The target was the cobalamin (vitamin B12) biosynthesis protein CbiX from Pseudomonadota.

Target sequence: MSSTQKKAVVLFGHGARDPQWAEPMKRLQSILIGQLPNVQVELAFLELMAPSLPDTVDCMAQGGVTHIQVVPIFFGRGGHLKNDFPVIMAELKARHPGLNIEATSAVGQWDAVWQAIANEIVQQV

Starting minibinder sequence: SEPDRIRDSIFELYLRVQAKDKRPIYTIVFLLARSAVNEFADADEEDERAEQRANLELMLGIFNLVFRDALAQ

Computed backbone of the complex, before any changes:
């Protein structure tokens, strides 16, 4: 039965050697799971930690996910996100032609995020 | 290294704030600050390194404002 949409969000971070670095990502994941009860929410990492973005997407596709929104938890658009991420996304789209895979801009570029930061600063003044 | 020291420092402050204030804004600001450190550390090109340093300094300034005030409350 594959006629219905099955949606997922992937929180995509840089990764780190120390597994404690996953904890803030897991907190964001927990918050989203509570707010998106019909959406699968997964973590993926560019490097140094499992799972990688390709592995995460492959696994979700095998599980019947049809729509994936990738959310890069990055400050800017430099370096690896500028050069590596578009290539990874293109490869995943080619490997999964029936899967709808999209990405937002980096979270650090969102007006709504900057407004939330500004609101916090205002409360502290 | 400088990036390692910065990452450790901001993580320590994040944990201290999380012990008393669980609002998601602190998690977001921490994740963005960590990303700015990682992007600076990964800048291999000399022209990009200066840009990433400026981004890092901006984001650390914001992190400090948000987290130091939260700890003083």
């Amino acid at each position: 039965m594959s006629s219905t949409q099955k949606k997922a969000v992937v929180l995509f971070g840089h990764g780190a050697r120390d597994p404690q670095w996953a904890e803030p990502m897991k907190r964001l994941q927990s918050i989203l799971i509570g707010q998106l009860p019909n959406v699968q929410v997964e973590l993926a990492f560019l490097e140094l930690m499992a799972p990688s973005l390709p592995d995460t997407v492959d696994c979700m596709a095998q599980g019947g996910v049809t729509h994936i929104q990738v959310v890069p938890i990055f400050f800017g658009r430099g370096g690896h996100l500028k050069n590596d991420f578009p290539v990874i996304m293109a490869e995943l789209k080619a490997r999964h032609p029936g899967l709808n895979i999209e990405a937002t801009s980096a979270v650090g570029q969102w007006d709504a995020v900057w407004q939330a930061i500004a609101n916090e600063i205002v409360q502290q003044v | 290294s400088e990036p390692d020291r910065i990452r450790d420092s901001i993580f320590e402050l994040y944990l201290r704030v999380q012990a008393k204030d669980k609002r998601p804004i602190y998690t977001i600001v921490f994740l963005l600050a960590r990303s700015a450190v990682n992007e600076f550390a990964d800048a291999d090109e000399e022209d990009e390194r200066a840009e990433q340093r400026a981004n890092l300094e901006l984001m650390l300034g914001i992190f400090n404002l948000v987290f130091r005030d939260a700890l003083a409350q």

All structures and binding effects described here were computed, not measured.

## Design 1: Y14K+I62F

Y14K+I62F was predicted to bind far worse than the starting design, which remained the current lead. In the binder, Tyr14 on helix 1 had rested against target Pro24, and Ile62 on helix 3 against target Trp114. The variant could not be placed reliably on the target. Losing a ring at one site or adding one at the other may have disrupted the fit.

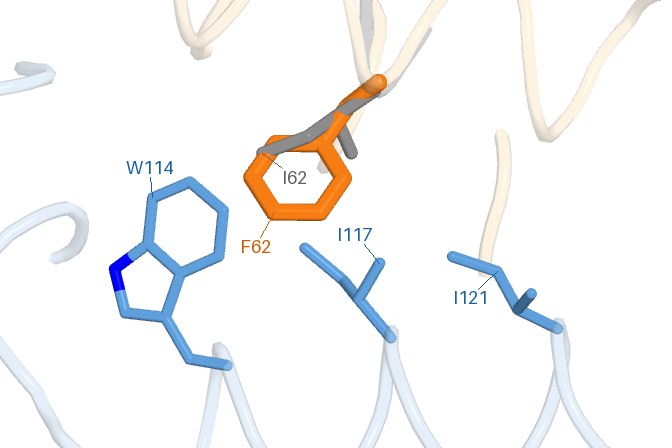
I62F near target Trp114, Ile117 and Ile121, with the old side chain gray, the new one orange and target residues blue. Throughout, dashed lines are the polar contacts of just the one model drawn; the text goes by what most predictions agree on, which may be fewer bonds.

## Design 2: A36W

A36W was computed to be strongly unfavorable. Like the alanine it replaced on helix 2, tryptophan contacted target Phe75, but binder Ser35 lost its packing there, and binder Ile25 lost target Ile117 and Glu120. The large indole probably pushed the helix out of position.

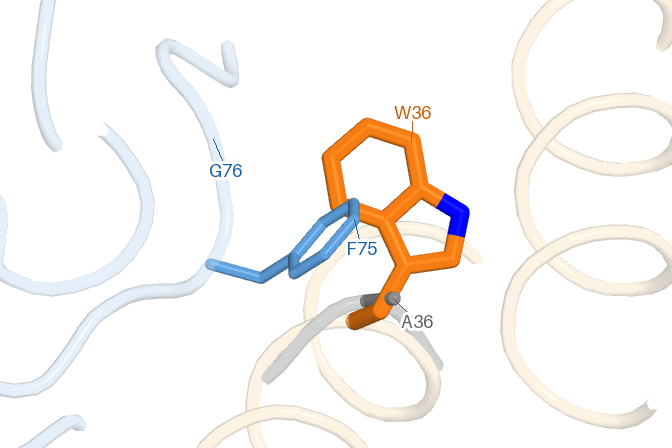
A36W beside target Phe75 and Gly76.

## Design 3: R23V+N55D

R23V+N55D underperformed the current lead in silico. Arg23, in a binder loop, had formed a salt bridge with target Glu120, whereas valine only grazed target Arg27. On helix 3, Asp55 kept asparagine's contact with target Phe75 but put a charge beside that nonpolar ring. Either change could explain the decline.

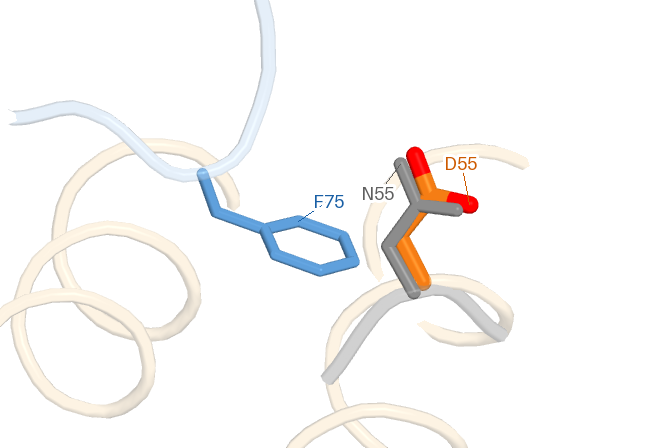
N55D beside target Phe75.

## Design 4: I25M+E39M

I25M+E39M was expected to be a much weaker binder. On helix 2, Ile25 had nestled against target Ala116, Ile117 and Glu120, while Glu39 hydrogen-bonded to the backbone of target Phe75 and Gly76. Methionine has neither isoleucine's branched shape nor glutamate's carboxylate, but without a dependable model of the complex, the cause stayed unclear.

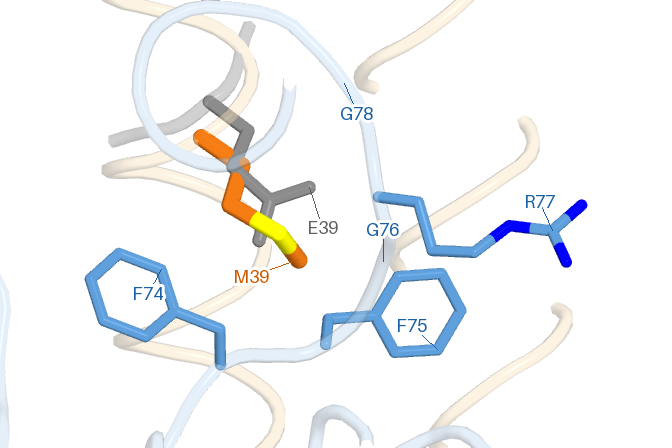
E39M laid onto the earlier design's pose, near target Phe74 through Gly78.

## Design 5: V29S

V29S was expected to reduce affinity sharply. Val29 on helix 2 had made a hydrophobic contact with target Ile117, and the serine variant found no convincing binding position. A small, polar side chain seemed a poor partner for this greasy patch.

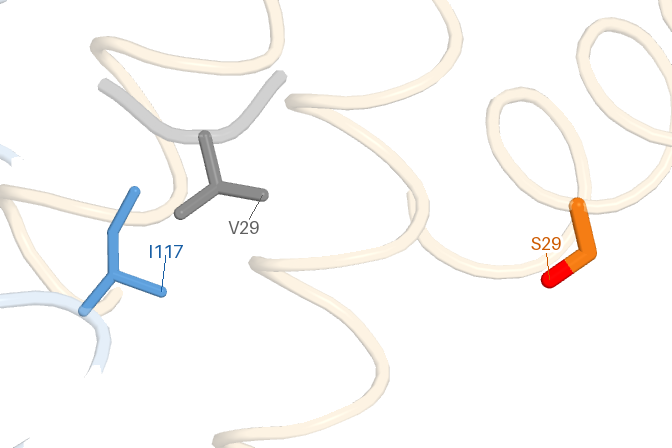
V29S overlaid on the earlier design's pose, beside target Ile117.

## Design 6: L32Y+A36M

With L32Y+A36M, the design was predicted to bind far worse. In the middle of helix 2, Leu32 had fitted against target Phe75, Val107 and Gly108, with Ala36 also meeting Phe75. The new contacts could not be modelled reliably. Both substitutions added bulk, so crowding was plausible, as with A36W.

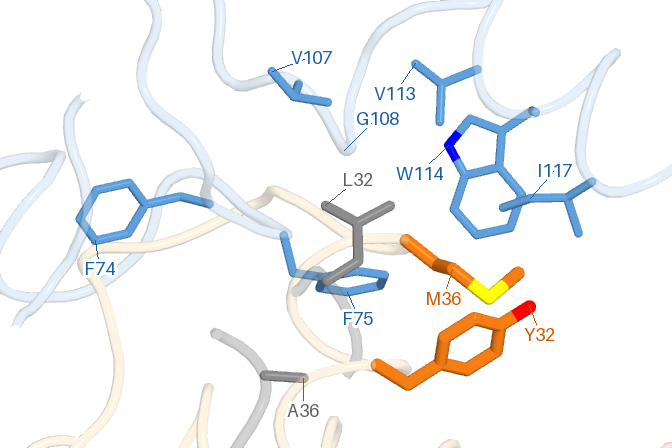
L32Y+A36M laid onto the earlier design's pose, near target Phe75, Val107, Gly108 and Trp114.

## Design 7: Y14L

Y14L underperformed by a wide margin in silico. Leucine did not maintain tyrosine's contact with target Pro24. Binder Arg7 and Asp69 also lost target Trp21 and Gln124, respectively, although binder Met59 gained target Trp114. This suggested that the long aromatic side chain helped seat helix 1, and that Y14K may have contributed to the first design's result.

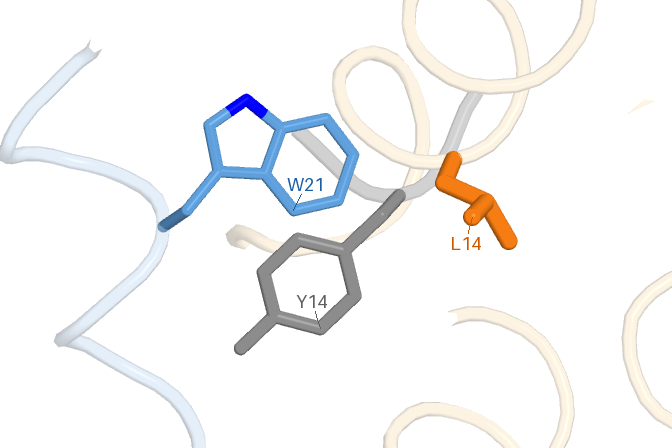
Y14L near target Trp21, with the old binder laid onto the new pose.

## Design 8: F11S+E48F

F11S+E48F was computed to be unfavorable. Phe11 on helix 1 had covered target Gln20, Trp21 and Pro24, and serine held none of them. On helix 3, Phe48 lay against target Gly78 and Gly79, replacing glutamate's hydrogen bond to the Gly79 backbone. Binder Glu39 also lost its bonds to the target backbone. Removing the Phe11 ring was a likely cost, though it was not tested alone.

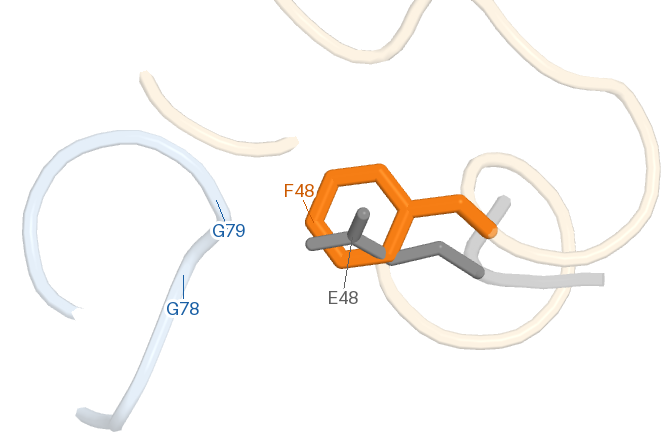
E48F beside target Gly78 and Gly79.

## Design 9: Q73A

Q73A was predicted to bind about as well as the current lead and was not kept. The binder's last residue gave up a hydrogen bond to target Gln124, while binder Val66 gained contact with target Glu120. Bonds at flexible chain ends often contribute little, which may have applied here.

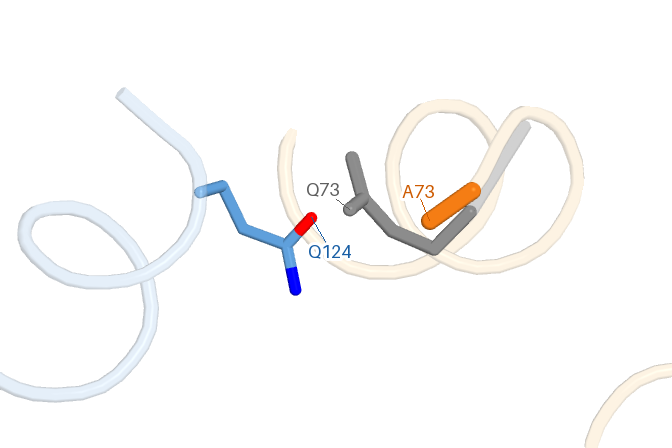
Q73A near target Gln124.

## Design 10: E39D+V66E

E39D+V66E was computed to be roughly neutral, so the starting design stayed the current lead. The shorter Asp39 touched target Gly78 instead of bonding to the backbone of Phe75 and Gly76. On helix 3, Val66 had only brushed target Glu120 and Ile121, and Glu66 brought a like charge near Glu120. Unless the substitutions offset each other, neither the lost bonds nor the repulsion seemed to matter much.

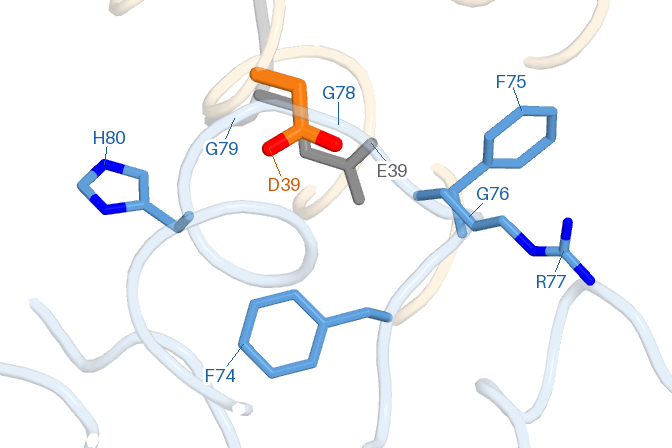
E39D along target residues Phe74 through His80.

## Design 11: T27F

T27F was expected to be a weaker binder. Thr27 on helix 2 had touched target Pro24, and phenylalanine also reached Arg27, Leu28 and Ile31. However, binder Pro24, Ile28 and Leu32 lost their respective contacts with target Ile31, Leu28 and Val107. The ring apparently gained its surface by displacing its neighbors.

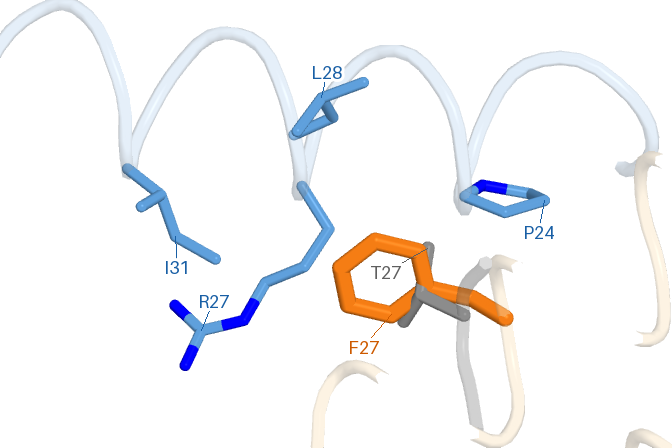
T27F among target Pro24, Arg27, Leu28 and Ile31.

## Design 12: Y26H+S35F

Y26H+S35F was predicted to bind far worse. On helix 2, Tyr26 had hydrogen-bonded to target Glu120, while Ser35 sat against target Phe74 and Phe75 and bonded to the latter's backbone. No trustworthy complex emerged for the variant. Phenylalanine lacks serine's hydroxyl and may not have fitted, although the histidine could also have contributed.

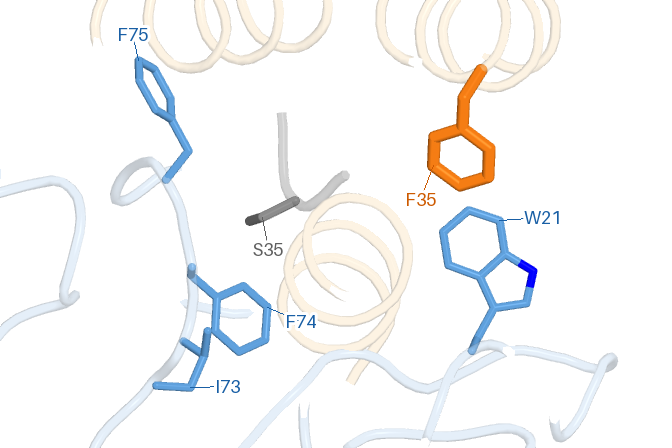
S35F overlaid on the earlier design's pose, near target Trp21, Ile73, Phe74 and Phe75.

## Design 13: L65Q

L65Q was expected to enhance affinity, and this design became the current lead. Gln65 on helix 3 kept leucine's contact with target Ile121. Nearby, target Gln124 lost contact with binder Asp69 but gained hydrogen bonds to binder Arg68 and the Val66 backbone. A polar side chain may have suited this edge of the interface, letting the helix end settle differently.

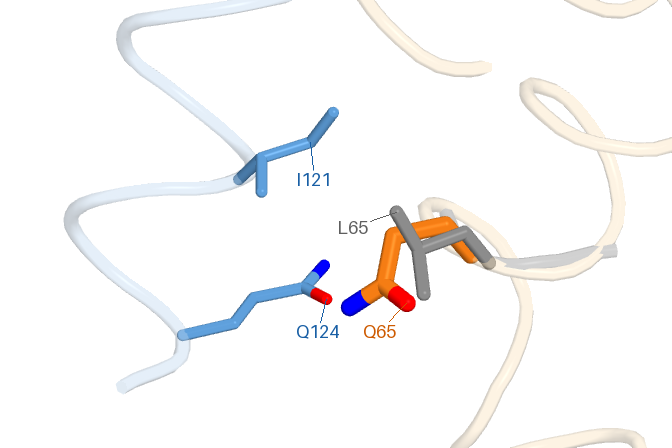
L65Q near target Ile121 and Gln124.

## Design 14: Q18A

Adding Q18A to the current lead left predicted binding about the same, and it was not carried forward. Gln18 on helix 1 had only skimmed target Arg27, and alanine made no lasting contact. The hydrogen bond from binder Arg68 to target Gln124 also disappeared, suggesting that it was not essential to the benefit of L65Q.

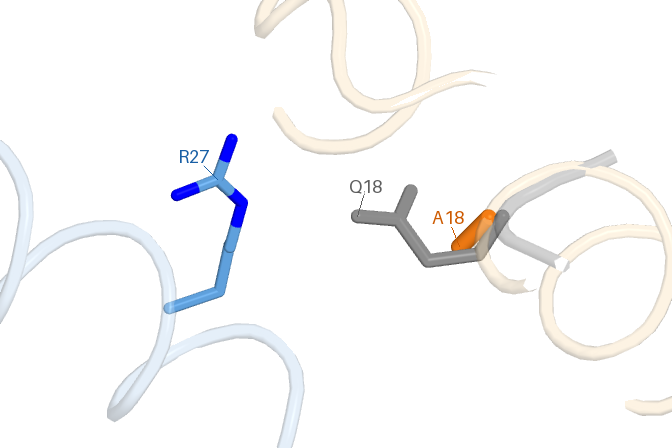
Q18A near target Arg27.

## Design 15: L31W+R34V

L31W+R34V heavily underperformed the current lead in silico. Both helix 2 positions kept their partners: target Pro24, Met25 and Ile73 for residue 31, and target Trp21 for residue 34. Farther away, binder Val66 and Arg68 lost their hold on target Gln124. The local contacts did not explain the drop, though the larger tryptophan might have shifted the binder.

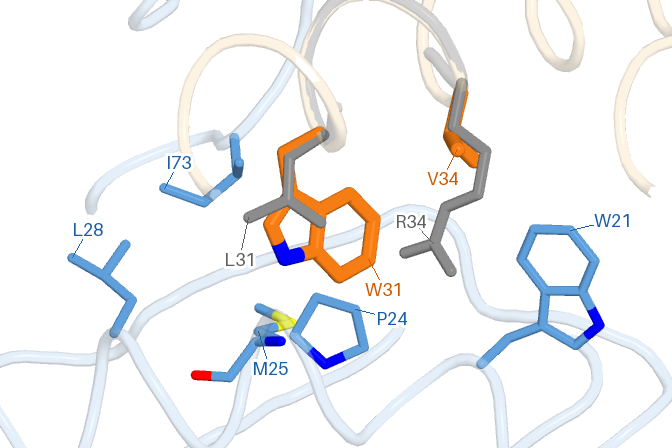
L31W+R34V near target Trp21, Pro24, Met25, Leu28 and Ile73.

## Design 16: D8E+R34F

D8E+R34F was predicted to bind better than the current lead, and both substitutions were kept. On helix 1, the longer Glu8 settled against target Trp21, which aspartate had scarcely reached. Phe34 kept arginine's contact with Trp21 and added target Ala16, a nonpolar setting that plausibly suited the ring.

Elsewhere, binder Leu31 gained target Leu28, binder Phe30 lost Trp21, and binder Glu39 left target Gly76 for Phe74 and the His80 backbone. Neither substitution was tested alone, so the gain belonged to the pair.

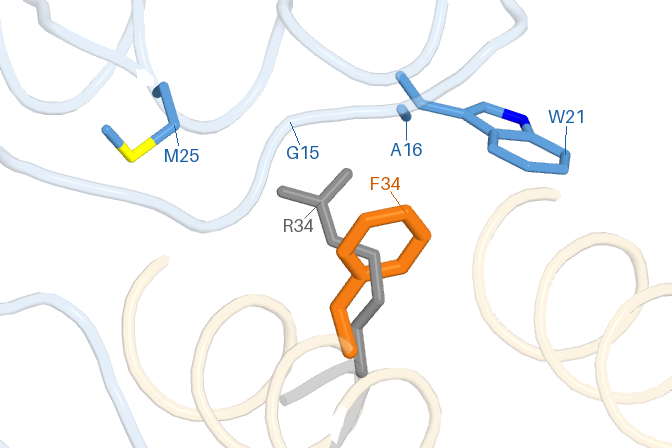
R34F near target Gly15, Ala16, Trp21 and Met25.

## What this target wants from a binder

The best design overall carried D8E+R34F+L65Q and was predicted to bind far better than the start.

Final sequence: SEPDRIRESIFELYLRVQAKDKRPIYTIVFLLAFSAVNEFADADEEDERAEQRANLELMLGIFNQVFRDALAQ

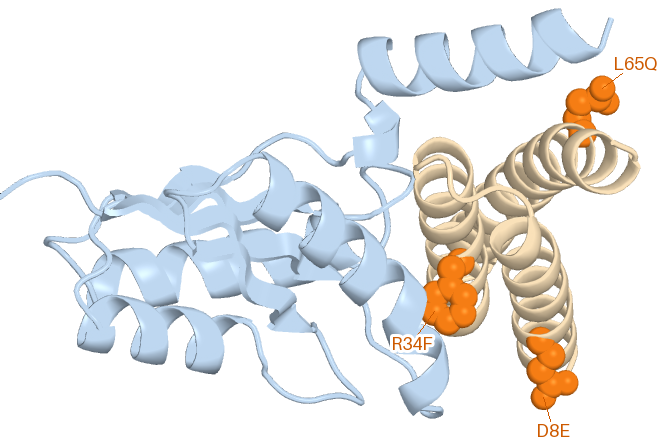
The final complex, with the target pale blue, the binder pale orange and the side chains changed by D8E+R34F+L65Q as orange spheres.

The predictions favored a closely fitted, largely hydrophobic helix 2. Binder Ile25 and Val29 met target Ile117, Leu31 lay against target Pro24 and Met25, and Leu32 covered target Val107 and Gly108. Small side chains at binder positions 35 and 36 appeared to suit the space beside target Phe75.

Around target Trp21 and Pro24, the models favored aromatic binder residues: Tyr14, probably Phe11, and Phe34 in combination with Glu8. Toward the edge, they preferred glutamine to leucine at position 65 and were consistent with keeping binder Arg23 opposite target Glu120. Binder positions 18 and 73 tolerated alanine.

The predictions argued against serine at position 29, removing the ring at 14, and adding large rings at 27 or 36. Extra bulk at 31, 32 or 35 also looked risky, although those substitutions were only tested in pairs.